# Fitting a helical minibinder to a RbsD/FucU family protein

How can a pair of helices grip a surface where nonpolar side chains lie among hydroxyls, carboxylates and exposed backbone? Covering prolines and aromatic rings is generally favorable, but a polar group that loses its water needs a new partner. That was the problem posed by this site on a RbsD/FucU family protein from Shinella oryzae.

The target sequence: MLIGIDPILTADLLHALKSMGHNDTIVIADRNFPASSLARRYLPLSGVDAPRVARAILSVMPLDEGPSPASAMTTAAADGRNAVTKELEQVVGQPLSLLTPPDFYAEATKAYMIVQSGEPRFYGNLILRKGVLPPQ

The starting 75-residue minibinder: DDDLDKEIRRLREQFARDMREFIQLIKSAKNKGEQRKLEIAMYFHLPYFLYELAELKKKKKKKKKKKKKHKHHHH

Predicted starting complex, target first:
């Protein structure tokens, strides 16, 4: 356990987040997502849901300040968002770009890592783009 | 009811659009590895649709039963 570090940020996850460059992406996927088949780097975190993983990652990883730093998978709802989508938006603290499932999967194959969470809700998937730390 | 019928229709139409988009992405994939990953993603998309469709049909069936019971009490 590290002081000031969310306990679900494992050594492997911290290593990945530190190793990612500016504009690299990380995917947080639901438990049914074909993460191990699509990922360049695969990390299972089956004990936590997707909003919990997002909160942990965002506690240490800066988001990109360009357009669309965070994307979610569009659903069939009228506004494209299910309850889990709205929870993810609240955690991120800014609007999510909505990608169709095919576009989301295509972007996921390009991500630095896919973290497969224990999220039981369909469409509970998020892409986060790493930014830079602000100058002091 | 009419709102659930609209939801089911929207779900079916969105699924059809997604399948067409998958086919286009697979056709334009840069290499066989990328093509294979997109084919896997397409297969996994089907269970999401089937589950959501079944859940909406269950909701519609429950609403029909509730309306039928209220109609009998009014008559």
């Amino acid at each position: 356990m590290l002081i000031g570090i969310d306990p679900i940020l494992t050594a492997d996850l911290l290593h990945a987040l530190k190793s990612m460059g500016h504009n690299d992406t990380i995917v947080i996927a639901d438990r049914n997502f074909p993460a191990s088949s699509l990922a360049r780097r695969y990390l299972p975190l089956s004990g936590v849901d997707a909003p919990r993983v997002a909160r942990a990652i965002l506690s240490v990883m800066p988001l990109d300040e360009g357009p669309s730093p965070a994307s979610a998978m569009t659903t069939a709802a009228a506004d494209g968002r299910n309850a889990v989508t709205k929870e993810l938006e609240q955690v991120v603290g800014q609007p999510l770009s909505l990608l169709t499932p095919p576009d989301f999967y295509a972007e996921a194959t390009k991500a630095y890592m896919i973290v497969q969470s224990g999220e039981p809700r369909f469409y509970g998937n998020l892409i986060l783009r790493k930014g830079v730390l602000p100058p002091q | 009811d009419d709102d659930l019928d609209k939801e089911i229709r929207r779900l079916r139409e969105q699924f059809a659009r997604d399948m067409r988009e998958f086919i286009q992405l697979i056709k334009s994939a840069k290499n066989k590895g990328e093509q294979r990953k997109l084919e896997i993603a397409m297969y996994f998309h089907l269970p999401y649709f089937l589950y959501e469709l079944a859940e909406l049909k269950k909701k519609k069936k429950k609403k029909k039963k509730k309306k039928k019971k209220h109609k009998h009490h009014h008559h």

Every structure and outcome here was a computational prediction, and none came from an experiment. In each round a script altered the parent sequence, meaning the best design up to that point, and the variant was compared with it.

## Y48V

We begin on the binder's second helix, where Y48V was predicted to improve binding. The tyrosine had hydrogen-bonded to target Asp30 and rested against Asn32, Phe122 and Tyr123. Valine kept only the aromatic neighbors, Phe122 and Tyr123. A compact side chain may have fitted more easily beside those rings, although the contacts alone did not explain the gain. The change was carried forward.

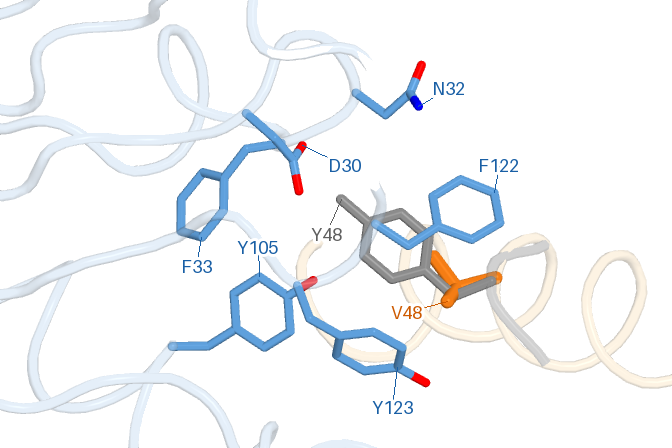
Y48V, with the old side chain in gray, the new one in orange, and target residues including Asp30, Phe122 and Tyr123 in blue. Dashes in these pictures mark polar contacts in a single prediction; the description keeps to bonds found in a majority of the models.

## N31D

N31D left predicted binding about the same. Neither the amide nor the acid at this binder loop position made a lasting contact with the target, and the parent sequence stayed.

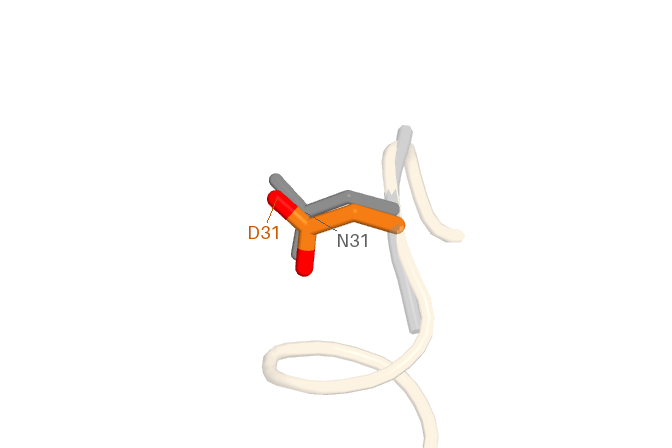
N31D, with no target residue near enough to draw.

## F22E

With F22E, on the first helix, predicted binding was far weaker. Phenylalanine had lain against target Pro102 and Tyr105, whereas the variant could not be placed reliably on the target. A carboxylate was probably too costly to bury against those rings, and the change was dropped.

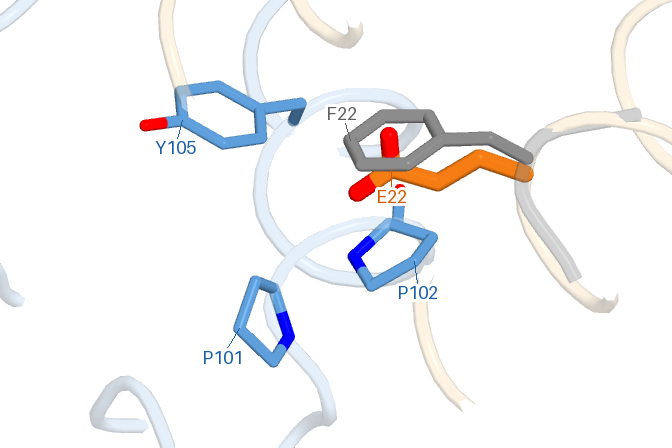
F22E laid onto the parent's pose, beside target Pro101, Pro102 and Tyr105.

## I40M

I40M made little difference by the score and was not kept. From the second helix, isoleucine had touched target Ser37 and Leu38. The more flexible methionine reached only Ser37, while binder Glu52 picked up a contact with target Phe122.

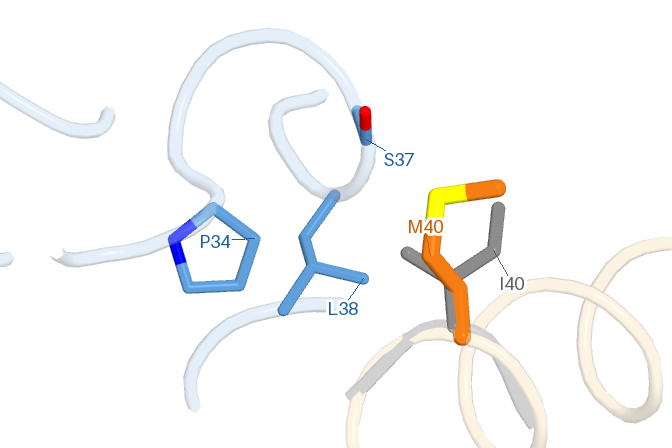
I40M near target Pro34, Ser37 and Leu38.

## D18A

D18A brought neither a predicted gain nor a loss. On the first helix, aspartate had met target Pro101 and Pro102, and alanine retained Pro102. Binder Arg10 and Gln14 gained hydrogen bonds to the backbone of target Ala76, perhaps compensating. The parent sequence stood.

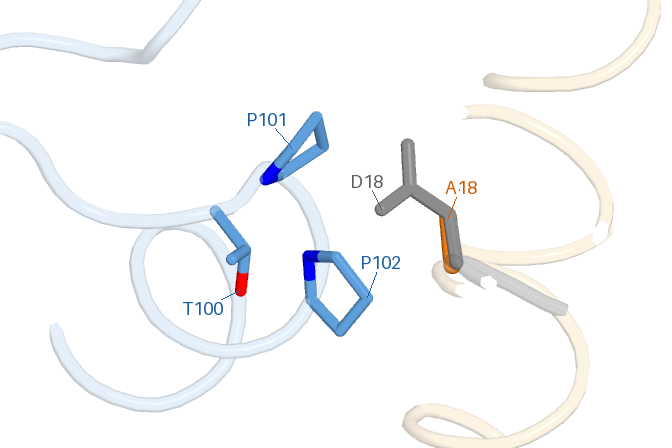
D18A beside target Thr100, Pro101 and Pro102.

## R12A + S28K + V48Q

The combination R12A + S28K + V48Q was about level with the parent sequence by the score and was set aside. The first-helix positions 12 and 28 had no stable target partner before or after. Glutamine at 48 kept target Phe122 but let go of Tyr123. Elsewhere, binder Glu52 gained target Phe122, binder His45 left target Tyr105, and binder Gln14 lost its hydrogen bond to the backbone of target Thr75.

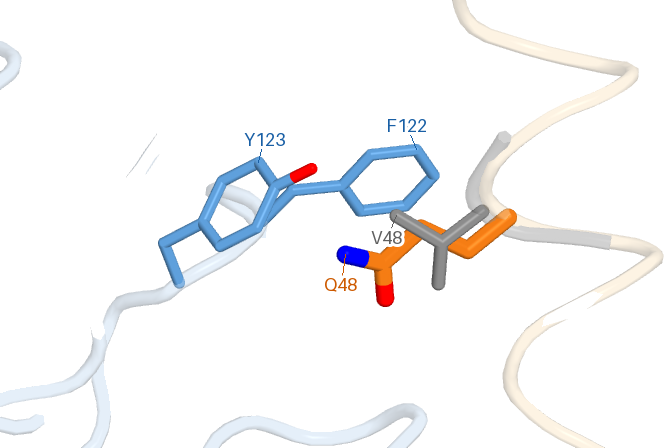
V48Q with target Phe122 and Tyr123.

## E21L + K37L + V48Y

The modelled interface deteriorated sharply with E21L + K37L + V48Y. Binder Glu21 had hydrogen-bonded to target Thr100, and binder Lys37 to the backbone of target Leu38. The leucines could make neither bond, retaining only contacts with target Pro102 and Thr109, respectively. Tyrosine at 48 recovered its bond to target Asp30 but reversed the earlier favorable change. The loss could not be assigned to any one substitution, and all were discarded.

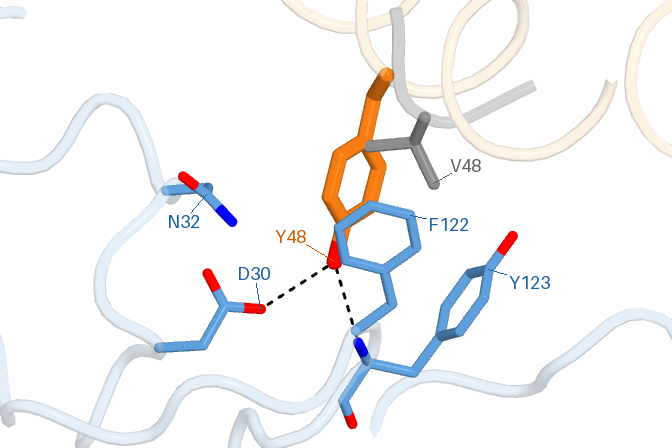
V48Y among target Asp30, Asn32, Phe122 and Tyr123.

## R20K + F44H + Y51P

R20K + F44H + Y51P was predicted to impair binding and was rejected. Binder position 20 had no steady partner, while 44 still touched target Pro34 and 51 still touched target Phe122. Binder Gln14 and His45 lost their links to target Thr75 and Tyr105. Proline lacks the backbone NH that a helix relies on, making it a plausible culprit, but this round did not isolate it.

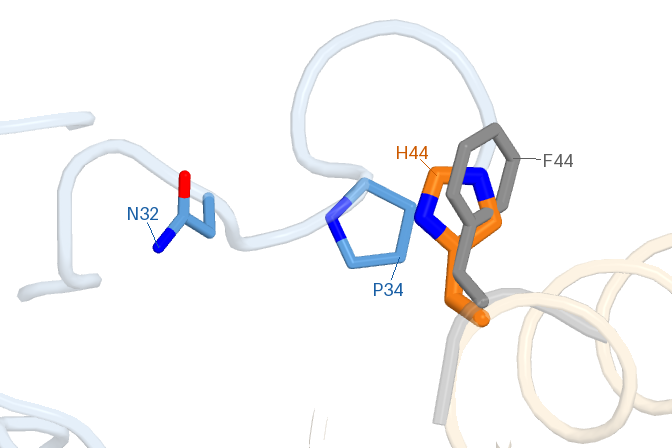
F44H beside target Asn32 and Pro34.

## R10K + D18T + A41E

A large predicted loss followed R10K + D18T + A41E. In the parent sequence, Arg10 had touched target Ala78, Asp18 target Pro101 and Pro102, and Ala41 target Tyr105. The variant had no dependable bound arrangement and was dropped. Pressing a larger, charged side chain against Tyr105 may have been the trouble, though the other changes could have contributed.

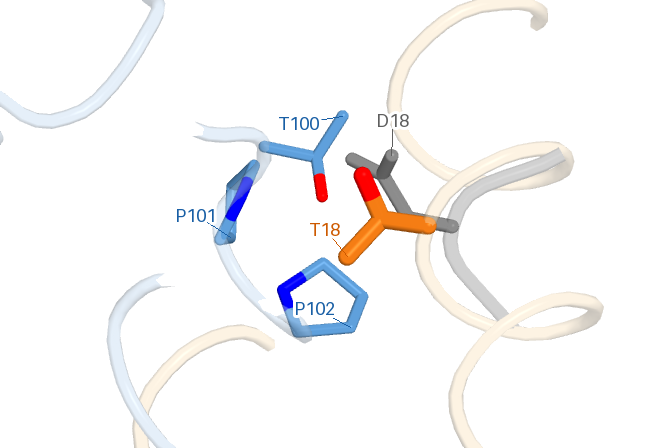
D18T laid onto the parent's pose, near target Thr100, Pro101 and Pro102.

## E21A

Predicted binding held roughly steady with E21A, which was not adopted. Glutamate had hydrogen-bonded to target Thr100 but also sat near the like charge of target Asp103. Alanine removed both interactions while still touching target Pro102, so the lost bond and the relieved repulsion may have cancelled.

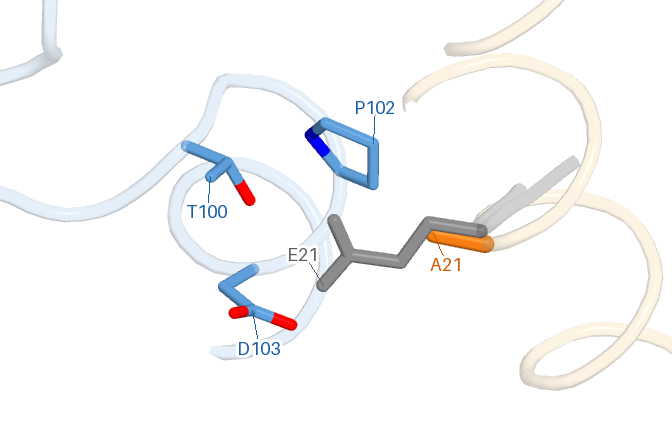
E21A with target Thr100, Pro102 and Asp103.

## F22L

F22L was inferior by the score. Leucine kept target Pro102 but no longer reached Tyr105, and a new hydrogen bond from binder His45 to that tyrosine evidently did not make up the difference. Being nonpolar seemed insufficient here without the reach and flat face of phenylalanine, which stayed.

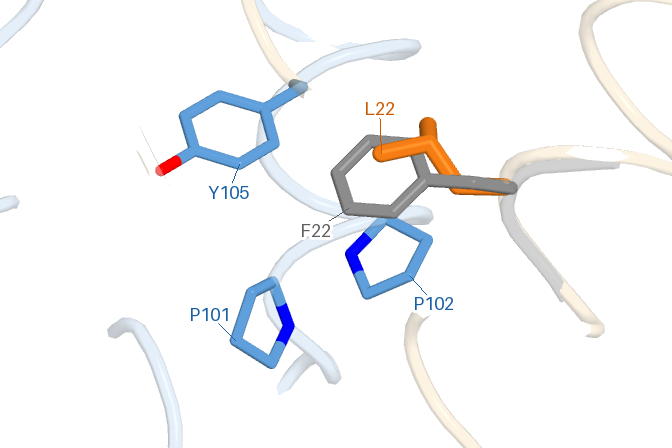
F22L beside target Pro101, Pro102 and Tyr105.

## A41V

A41V was predicted to impair binding severely. Valine kept alanine's contact with target Tyr105 and added target Leu38, but binder Ile40 lost Leu38, binder His45 lost Tyr105, and binder Gln14 lost its bond to target Thr75. The branched side chain probably acted as a wedge where the second helix approached the target closely. Alanine was retained.

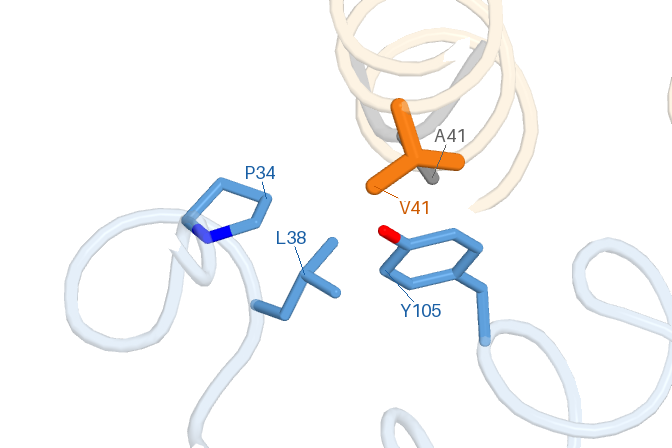
A41V among target Pro34, Leu38 and Tyr105.

## D18Y + V48Q + E52F

Predicted binding was weaker with D18Y + V48Q + E52F, so the parent sequence remained. Tyrosine at 18 added target Thr100, and phenylalanine at 52 spread across target Ala76, Phe122 and Tyr123. However, Tyr123 lost its hydrogen bond from binder Glu52 and its contact with position 48. The added aromatic surface did not yield a better design, although the individual effects stayed unresolved.

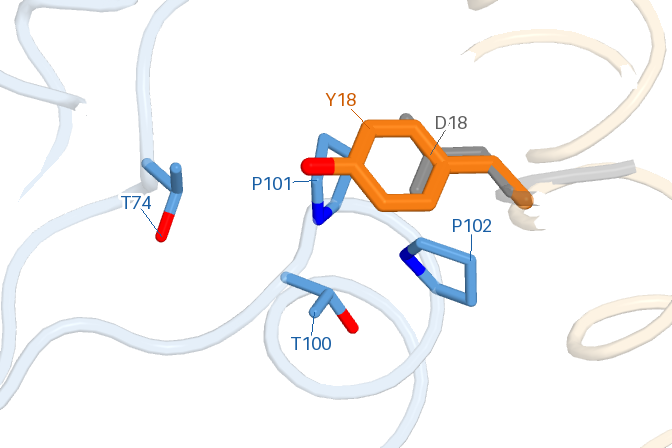
D18Y near target Thr74, Thr100, Pro101 and Pro102.

## F22I + A41V + E52I

F22I + A41V + E52I proved far inferior by the score and was discarded. No trustworthy placement emerged, so there were no new contacts to read. Binder Phe22 and Ala41 had both leaned on target Tyr105, and binder Glu52 had bonded to target Tyr123. Since A41V alone had caused a large predicted loss, it may have sufficed here too.

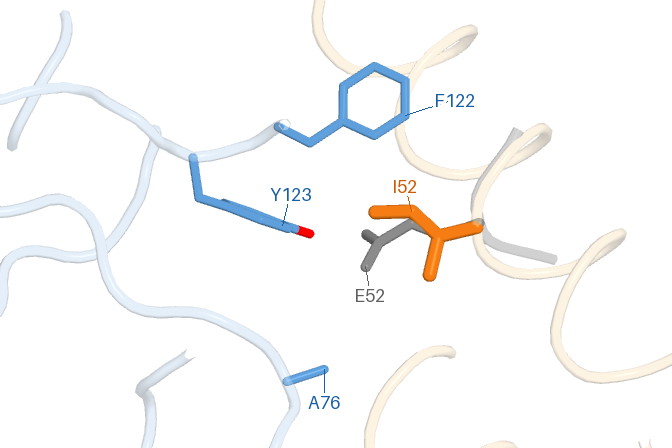
E52I with target Ala76, Phe122 and Tyr123.

## L25W

With L25W, the modelled interface deteriorated. On the first helix, leucine had touched target Pro102. Tryptophan kept that contact, added target Ala106 and hydrogen-bonded to target Asp103, so the contacts did not account for the loss. Leucine stayed.

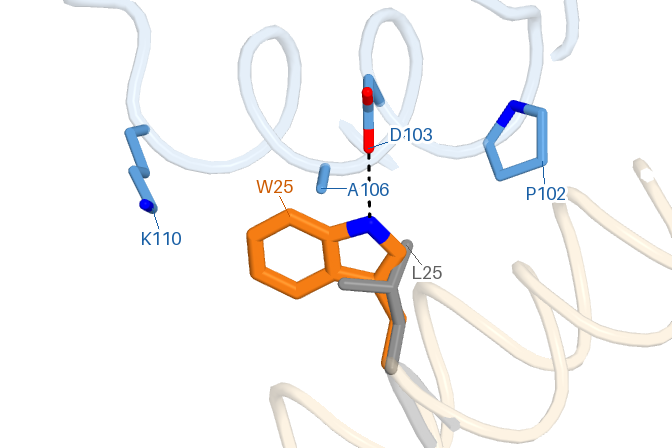
L25W near target Pro102, Asp103, Ala106 and Lys110.

## I40A

I40A had no appreciable effect on predicted binding and was not carried forward. Alanine gave up isoleucine's contacts with target Ser37 and Leu38. Together with the methionine result, this suggested that those contacts contributed little.

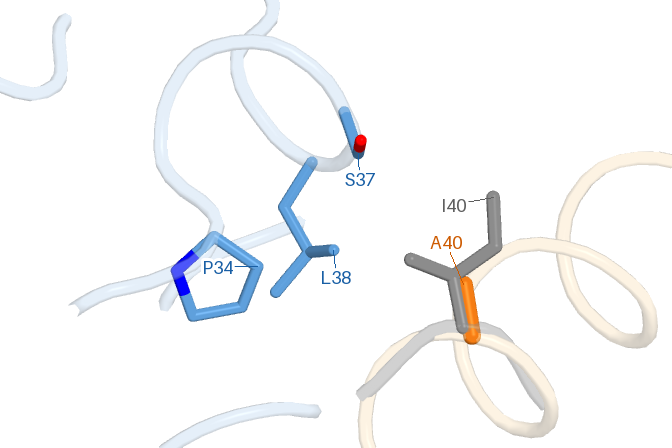
I40A beside target Pro34, Ser37 and Leu38.

## E21Q + F44H + F49Y

E21Q + F44H + F49Y gave a predicted gain and became the parent sequence. Glutamine at 21 kept the hydrogen bond to target Thr100 and added one to Asp103, replacing a like-charge neighbor with a donor. Histidine at 44 touched target Pro34 as phenylalanine had, position 49 remained without a steady partner, and binder His45 gained a hydrogen bond to target Tyr105. The amide offered the clearest chemical explanation, but it was never tested alone.

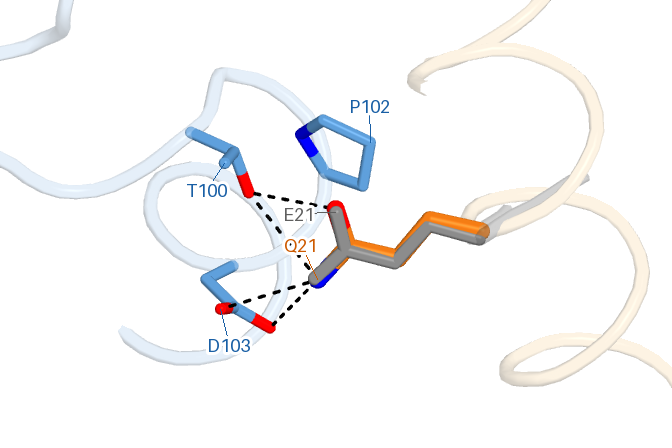
E21Q with target Thr100, Pro102 and Asp103.

## H75N

H75N was essentially neutral by the score and was not kept. At the binder's C-terminus, neither side chain engaged the target consistently.

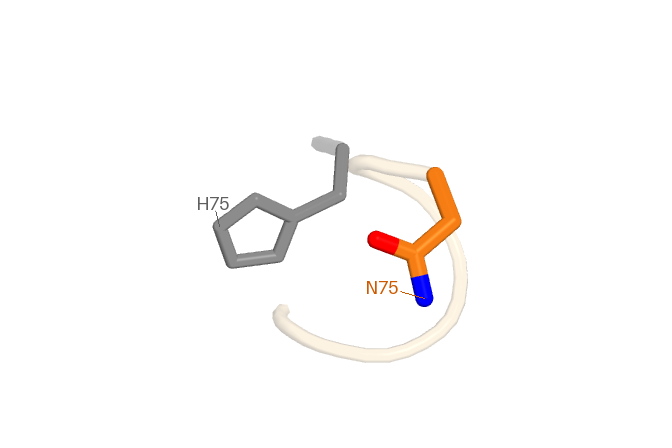
H75N, with the old binder laid onto the new pose and no target residue near enough to draw.

## E52D

Predicted binding was stronger with E52D, and the change was adopted. The shorter acid kept both the contact and the hydrogen bond with target Tyr123, while trading target Phe122 for Ala76. Binder Arg10 also exchanged its contact with target Ala78 for a hydrogen bond to the Ala76 backbone. Removing a methylene may have let both helices settle better against that target loop.

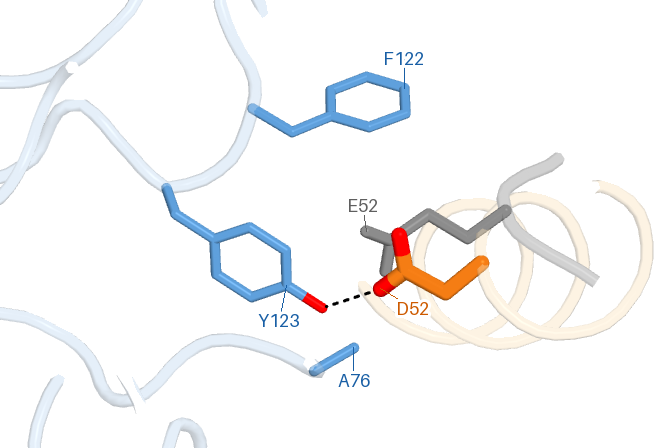
E52D among target Ala76, Phe122 and Tyr123.

## E21Q + F44H + Y48V + F49Y + E52D

These accumulated changes defined the best design, which was far superior to the start by the score and had a confidently modelled interface.

Its sequence: DDDLDKEIRRLREQFARDMRQFIQLIKSAKNKGEQRKLEIAMYHHLPVYLYDLAELKKKKKKKKKKKKKHKHHHH

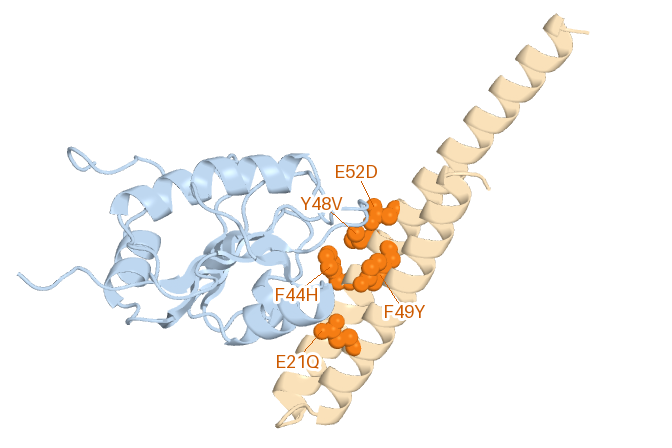
The whole final complex, with the target in pale blue, the binder in pale orange, and side chains that differ from the start as orange spheres.

So what did this target want from a binder? At the center, around target Pro102 and Tyr105, the predictions favored an aromatic ring at binder position 22 and a very small side chain at 41. Phe22 and Ala41 appeared to carry the interface, with Leu25 preferred to tryptophan alongside them.

Around that center, the predictions favored compact Val48 against target Phe122 and Tyr123, and a short acid, Asp52, bonded to Tyr123. Binder Gln21 suited target Thr100 and Asp103, although its gain came jointly with His44 and Tyr49. Binder Lys37 and His45 supplied further hydrogen bonds whose separate worth was untested, while positions 18 and 40 tolerated alanine.

The predictions argued against charge or a smaller aliphatic side chain at 22, extra bulk at 25 or 41 and, less certainly, proline within the second helix. They favored side chains sized to the available space, with polar groups matched to partners, over side chains that simply touched more of the target.